Mutating a minibinder against an Asterias perlucin-like protein

The target is a perlucin-like protein from Asterias.

Target sequence: MHFLFDFKLLLLLAAIVHYGHAGCLCPLGWDAHRRHCYLYVEQPETFNTAESNCNAQAQGGRESHVTSVLDTDEAAFLAGYIQHGSAWIGLTDIAIEGNWVWQDGQPTGSQDWWYPNQPDNAAGIEDCVQMGANRGWNDYPCHYKLPYICKMLQRYQYRPH

Starting binder: PSDADLEEIKDLLDEMVAEGKSMAYLREQLEEIVRNGSPDYAAAARILLEDLDIEEAERRRAQ

Modelled complex:
Amino acid sequence: MHFLFDFKLLLLLAAIVHYGHAGCLCPLGWDAHRRHCYLYVEQPETFNTAESNCNAQAQGGRESHVTSVLDTDEAAFLAGYIQHGSAWIGLTDIAIEGNWVWQDGQPTGSQDWWYPNQPDNAAGIEDCVQMGANRGWNDYPCHYKLPYICKMLQRYQYRPH
Amino acid sequence: PSDADLEEIKDLLDEMVAEGKSMAYLREQLEEIVRNGSPDYAAAARILLEDLDIEEAERRRAQ
Repeated sequence: MHFLFDFKLLLLLAAIVHYGHAGCLCPLGWDAHRRHCYLYVEQPETFNTAESNCNAQAQGGRESHVTSVLDTDEAAFLAGYIQHGSAWIGLTDIAIEGNWVWQDGQPTGSQDWWYPNQPDNAAGIEDCVQMGANRGWNDYPCHYKLPYICKMLQRYQYRPH
Repeated sequence: PSDADLEEIKDLLDEMVAEGKSMAYLREQLEEIVRNGSPDYAAAARILLEDLDIEEAERRRAQ
């Protein structure tokens, strides 16, 4: 009993110390890729709850949003990162139908990964976007529940040559 | 400040590092932005100063 209590306390302290070490670009549980940190949240949520949960992760002056997909490298990373079917990405046309915008404010680029014949706005209520493990995008009703991916900027680290 | 503001100043810092500048030099340049920059750039510079403070504190603990 006493030894097990002391061992559990030591494991917790080691985790805290490891989390605070130099070179931690991202919060505990997040994965670094290039200039950003990503968190895959397997618990399905509606888009609005997913965005709010990502926003609540903001720290160090950095905003956190459901992820954008800005280039081919990020698309490939996210596809490999998605573990089960599909996930929310931060593209919506909620404000203006047919005008897709990233919730993190990134400009919409010329690149996209829509599945063939998408977006189709089936039933006129598909204002959010799911991304599959094969990189394909599909417009999807925002009130459905999916896993999601949060994205934020990495902490700056001084790295002399 | 926006993430774009942070990225712009980060890119300037990376250029200074590529030129061989020290962390102390980077800190002084950020402090100048806090004093004399636009409100958004000043806010971004404060965030980056905090990042440098965290890194320095972590290095001291590792010693």

All the structures and binding effects described here are predicted, and none has been measured.

The first step is P1Y/D14L/S22F/E55F. In the starting binder, our initial reference, P1 and S22 only graze the target's E63 and Y158. D14 hydrogen-bonds to target Y156, while E55 rests against target Q157 and Y158 and hydrogen-bonds to the Y158 backbone. The predicted effect on binding is a large reduction. No reliable pose emerges. Losing the polar groups at 14 and 55 may matter, but the mutations cannot be separated.

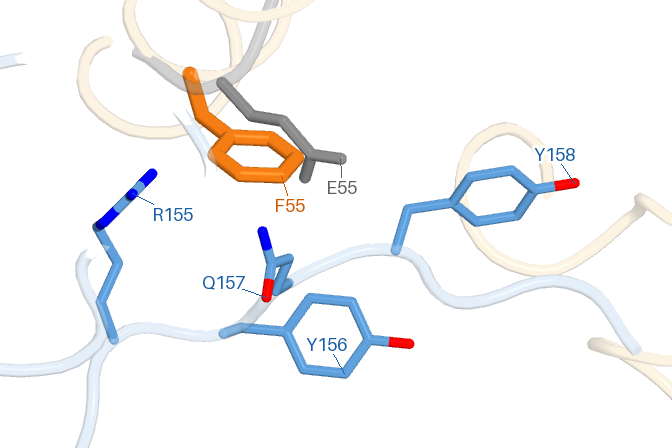
E55F overlaid on the reference pose near target R155 to Y158, with the old side chain gray, the new one orange and target residues blue. The close-ups each come from a single predicted structure, whose polar contacts are dashed; the text follows the consensus of the predictions, so the two can differ.

Next, D3E lengthens an acid in the binder's first helix that touches target L153 and sits near the like-charged E63. This variant is modelled as a much weaker binder than the reference. It cannot be placed with confidence, so the contacts offer no explanation.

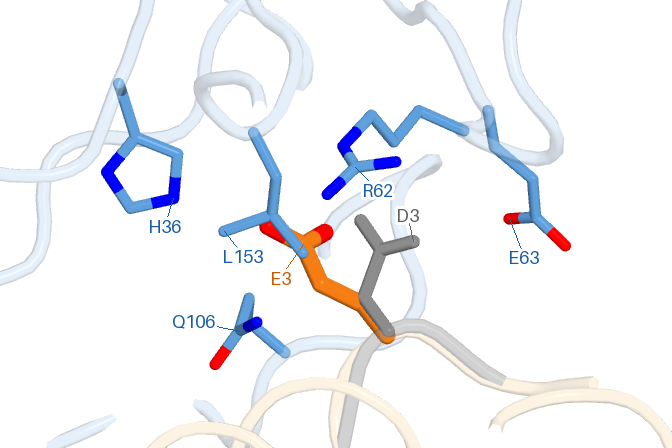
D3E overlaid on the reference pose near target H36, E63 and L153.

E7I/D11Y/L48I/E55L alters the first and third helices. Binder E7 and D11 form salt bridges with target R35, E7 also touches target L153, L48 lies against target Y156, and E55 holds the target's Y158 backbone. After these mutations, the predicted affinity is lower. The pose is uncertain, though the new side chains could reproduce neither the salt bridges nor the backbone bond.

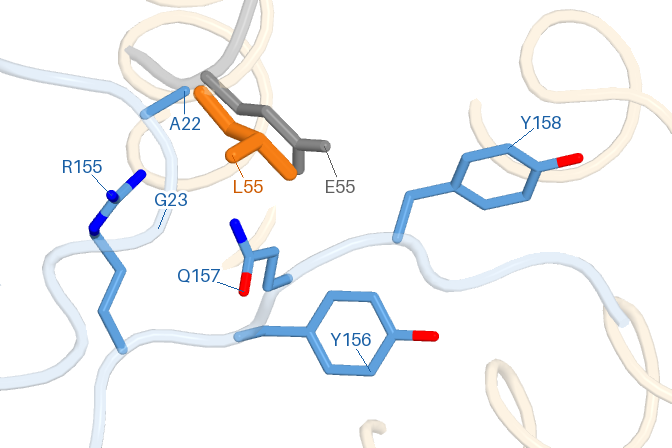
E55L overlaid on the reference pose beside target R155 to Y158.

E55Q turns that same third-helix acid, lying against target Q157 and Y158, into an amide. Taken on its own, it appears to favor binding in the model, and it becomes the reference. Q55 keeps the packing and the backbone hydrogen bond. Elsewhere, binder K10 moves from near target R35 to near R62 and bonds to the Q154 backbone. The local contacts do not explain the gain, but a neutral amide may be cheaper to shield from water than a carboxylate.

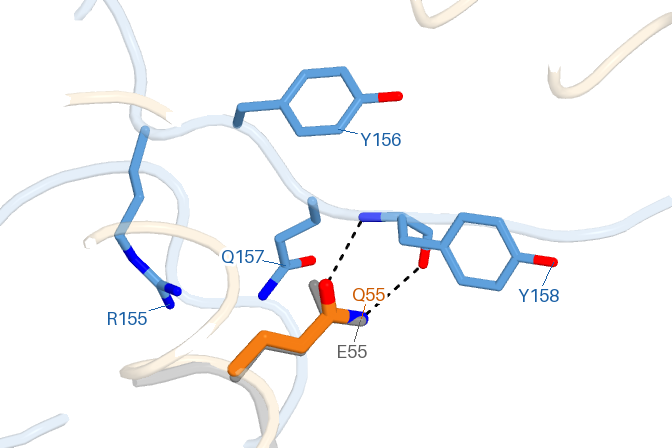
E55Q beside target R155 to Y158.

M23L changes a second-helix residue that leans on target Y158. If it is introduced, the computed verdict for binding is essentially no change, and it is not kept. L23 still packs against the tyrosine and adds a hydrogen bond from its own backbone. Either aliphatic side chain seems adequate.

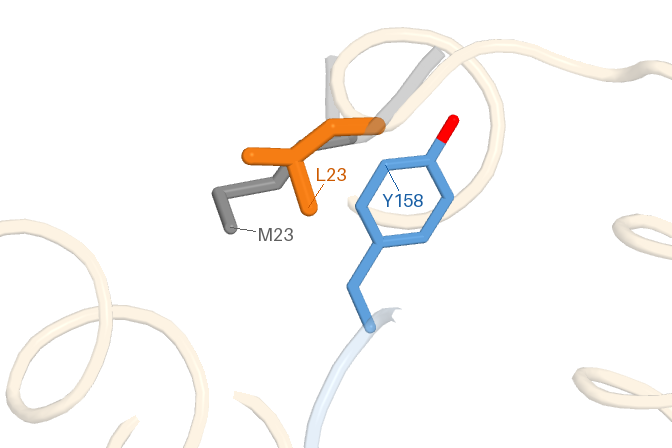
M23L next to target Y158.

A4S concerns a first-helix position with no persistent target contact. The predicted call is neutral, and the reference stands. Serine makes no lasting contact either, which probably explains the indifference.

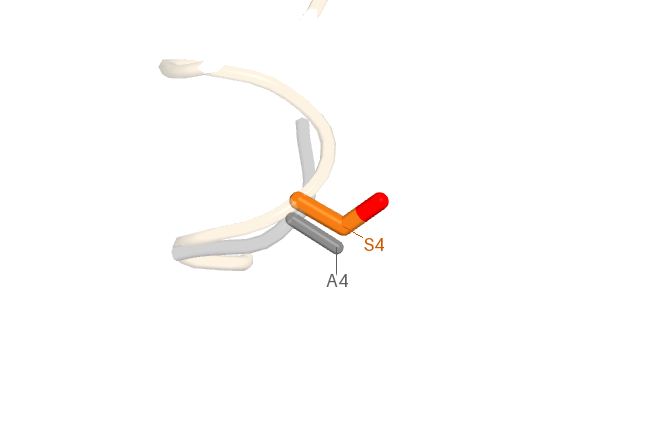
A4S, with no target residue near enough to draw.

D11E extends the binder acid that pairs with target R35. Its predicted effect on binding is neutral, so D11 stays. E11 has no stable partner on the target, which suggests that this salt bridge contributes little by itself.

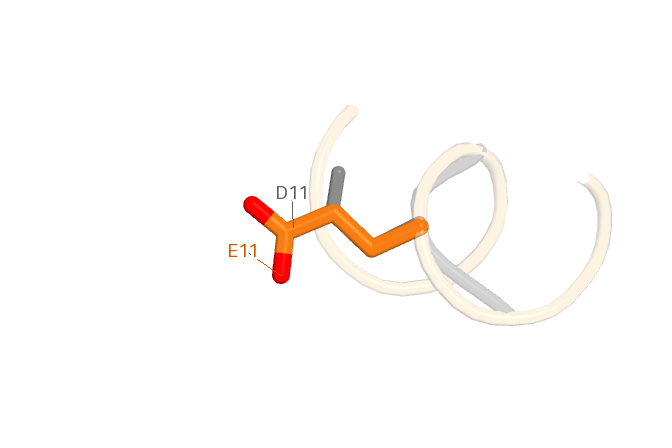
D11E with the old binder overlaid on the new pose and no target residue near enough to draw.

Next comes K10D/L26I/I47R/Q55D. Binder K10 touches target Y156 and bonds to the Q154 backbone near R62. L26 and I47 rest on target Y158 and G61, respectively, and Q55 bonds to the target's Y158 backbone. Set against the reference, the variant is predicted to be a far weaker binder. The pose shifts, with D10 pairing with target R35 and R47 bonding to the target's G61 backbone. I26 loses contact, D55 scarcely reaches the target, and binder D3, L6 and E7 all leave target L153. The new polar contacts probably fail to repay the lost packing, though no single mutation can be blamed.

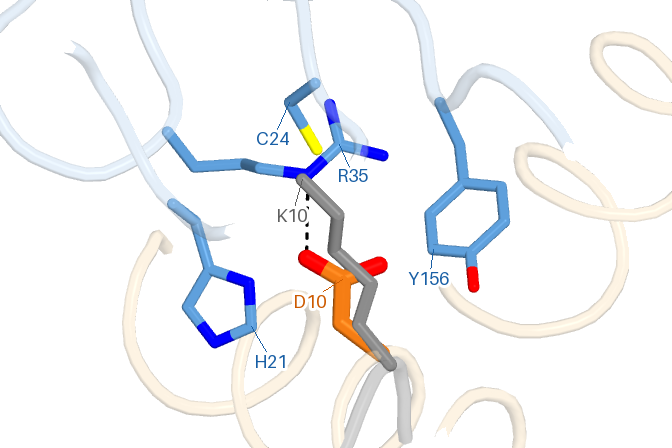
K10D near target R35 and Y156, with the old binder overlaid on the new pose.

I54V trims a third-helix residue that just brushes target R155. Afterwards the computed affinity is about the same, and the mutation is set aside. V54 does pack against the arginine, but that contact seems to count for little.

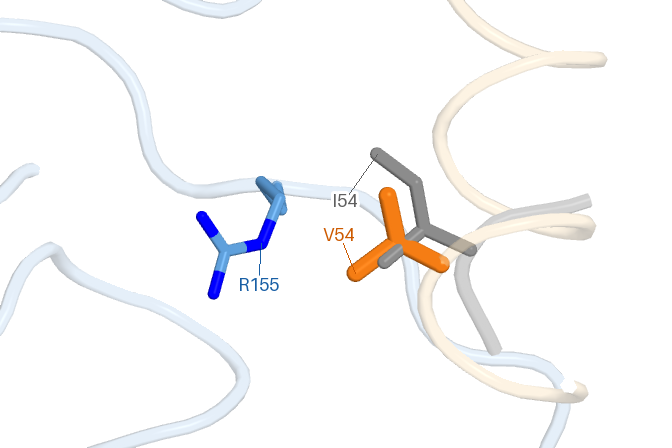
I54V beside target R155.

In E7Q/K21F/M23F/D51F, the binder's original E7 contacts target R35 and L153, the K21 backbone bonds to target Y158, and M23 packs against that tyrosine. D51 pairs with target R62, lies against R155 and Y156, and bonds to the Y156 backbone. Together the mutations appear strongly to disfavor binding in the model, and no dependable pose is found. Phenylalanine cannot supply the polar interactions of D51, making that mutation a plausible but untested cause.

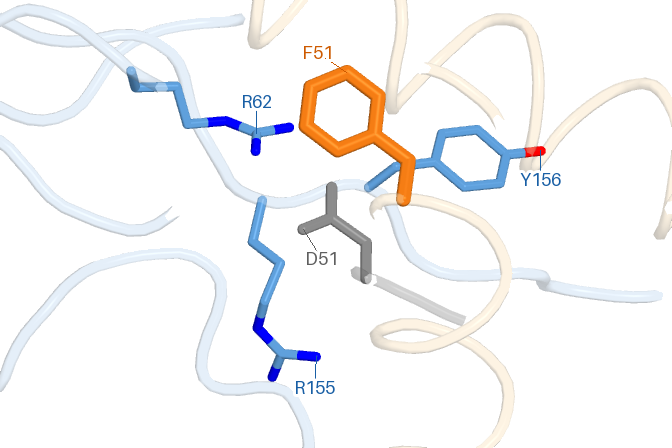
D51F overlaid on the reference pose near target R62, R155 and Y156.

D11I/L13V/S22T/E58Q replaces the binder acids that pair with target R35 and R155, a leucine lying on target Y156, and a loop serine grazing target Y158. The computed verdict is severe impairment, with no trustworthy pose. Since D11E gave up the R35 pairing harmlessly, I suspect other losses, perhaps the shorter side chain at 13 or the missing charge at 58.

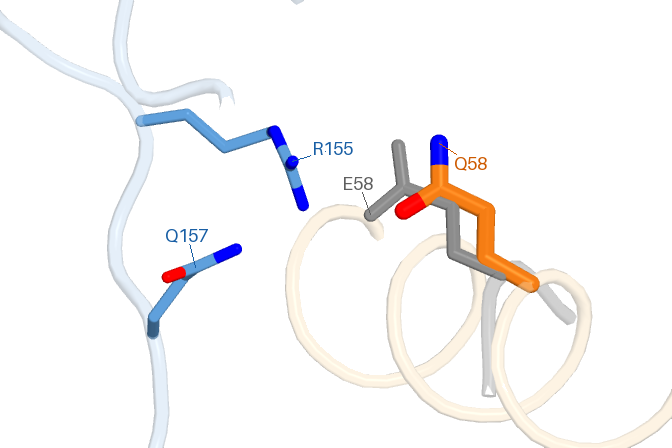
E58Q overlaid on the reference pose near target R155 and Q157.

K10M replaces the first-helix lysine that lies against target Y156, bonds to the Q154 backbone and sits near R62. The predicted call is favorable, and this becomes the reference. M10 gives up the hydrogen bond but packs on target R35 and Y156, while binder D14 gains a salt bridge to R35. Methionine probably preserves the useful hydrocarbon length of lysine while removing a positive charge from between arginines.

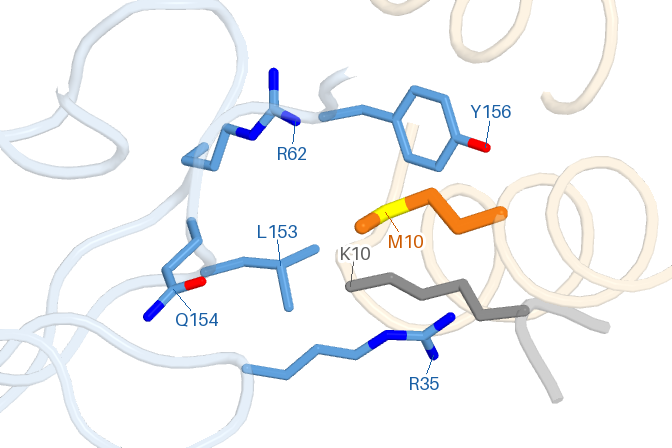
K10M among target R35, R62, Q154 and Y156.

The next step is L13Y/L52I/D53E/E58L. Both binder leucines touch target Y156, D53 has no lasting contact, and E58 rests on target A22 and pairs with R155. The modelled effect on binding is a large reduction. Y13 still meets Y156, but I52 hardly does, and binder L48 loses it. L58 now lies on target Y19 with no salt bridge, binder I54 leaves R155, and E53 touches nothing steadily. The third helix seems less well seated, although the cause is not isolated.

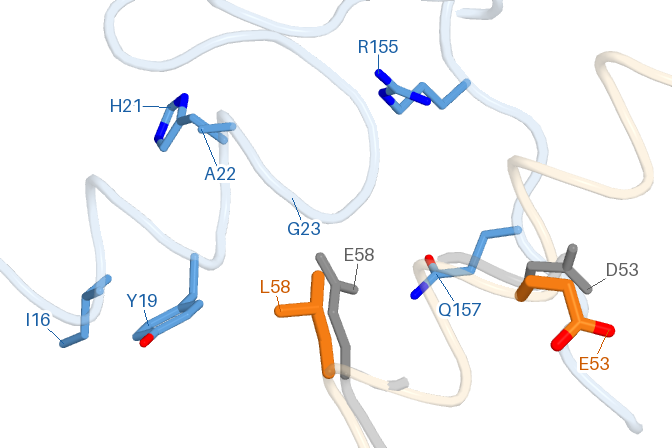
E58L and D53E near target Y19, A22 and R155.

L52R puts a charge in place of a third-helix leucine lying against target Y156. The variant is predicted to be a much weaker binder than the reference. R52 packs on target Y158 instead, binder D51 stops packing on Y156, and binder E58 loses its bridge to R155. A long, charged side chain probably fits poorly where leucine covered the aromatic ring.

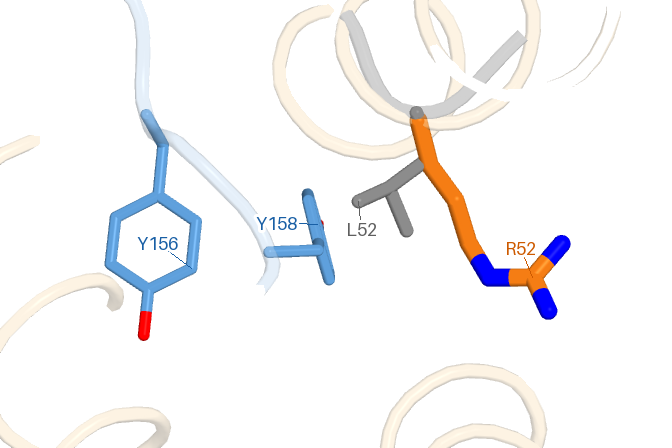
L52R near target Y156 and Y158.

Q55L swaps out the binder amide that contacts target Q157 and Y158 and bonds to the Y158 backbone. After this mutation, the predicted affinity is lower. L55 retains only Q157, and binder L48 comes off target Y156. The position likely needs both reach and a hydrogen-bonding tip, consistent with the poor showing of the combinations carrying phenylalanine, leucine or aspartate here.

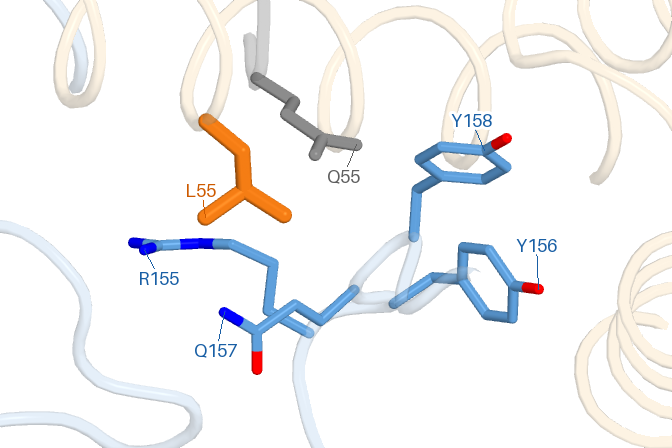
Q55L beside target R155 to Y158.

D3E/E7I/K21R/M23L revisits several positions. Binder D3 and E7 both touch target L153, and D3 now bonds to the backbone of target E63, close to its like charge. The K21 backbone and M23 side chain engage target Y158. Together the mutations appear to favor binding in the model, and they are kept. E3 hydrogen-bonds to target H36 and Q106 and packs on H36 and L153. I7 stays on L153, R21 keeps its backbone bond, and L23 adds one to Y158. Meanwhile binder M10, L48 and I54 stop packing on target R35, Y156 and R155, respectively. Relief of repulsion at E63 and a nonpolar partner for L153 may help, but no mutation can take the credit. D3E alone fared very badly in the starting binder, so its effect may depend on context.

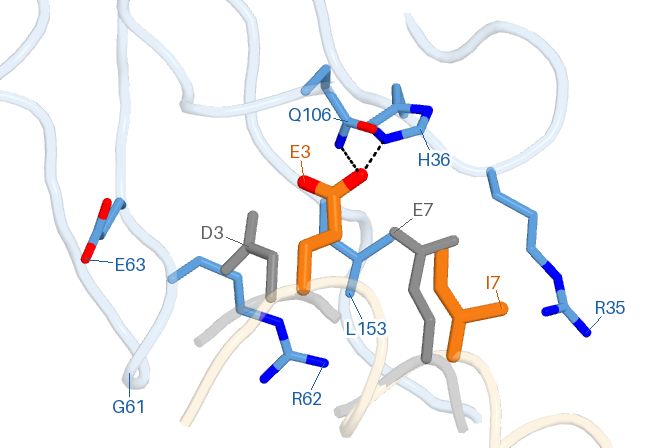
D3E and E7I near target H36, E63, Q106 and L153.

The best design carries D3E/E7I/K10M/K21R/M23L/E55Q. It has a confidently modelled interface and is predicted to bind far better than the start.

Final binder: PSEADLIEIMDLLDEMVAEGRSLAYLREQLEEIVRNGSPDYAAAARILLEDLDIQEAERRRAQ

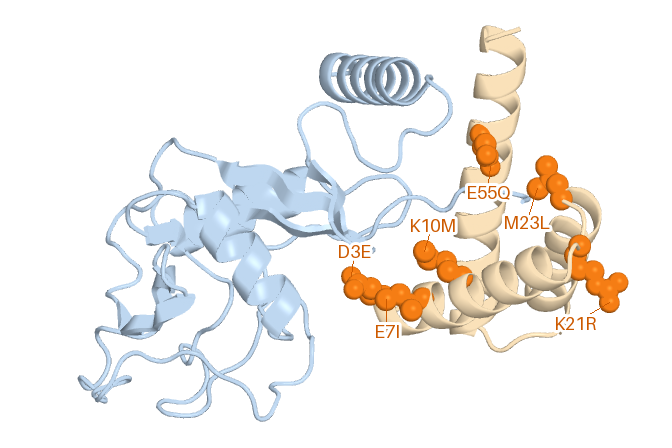
The final complex, with the target pale blue, the binder pale orange and the mutated side chains as orange spheres.

The predictions favor a binder that covers the target's L153, Y156 and Y158 with aliphatic side chains. Binder L6 and I7 meet L153, M10, L13 and L52 meet Y156, and V17, L23 and L26 meet Y158. The clearest preferences are methionine over lysine at 10, leucine over arginine at 52, and glutamine at 55, where it bonds to the target backbone and outperforms both glutamate and leucine.

Around this packing, the favored design keeps acids at binder 14, 51 and 58 facing target R35, R62 and R155, though none was tested alone. Glutamate at 3 is supported only alongside the accompanying mutations, and positions 4, 11, 23 and 54 tolerate the conservative changes tried. The predictions argue against positive charge at 10 or 52, losing the hydrogen bond at 55, and combinations that exchange several polar contacts for hydrophobic bulk.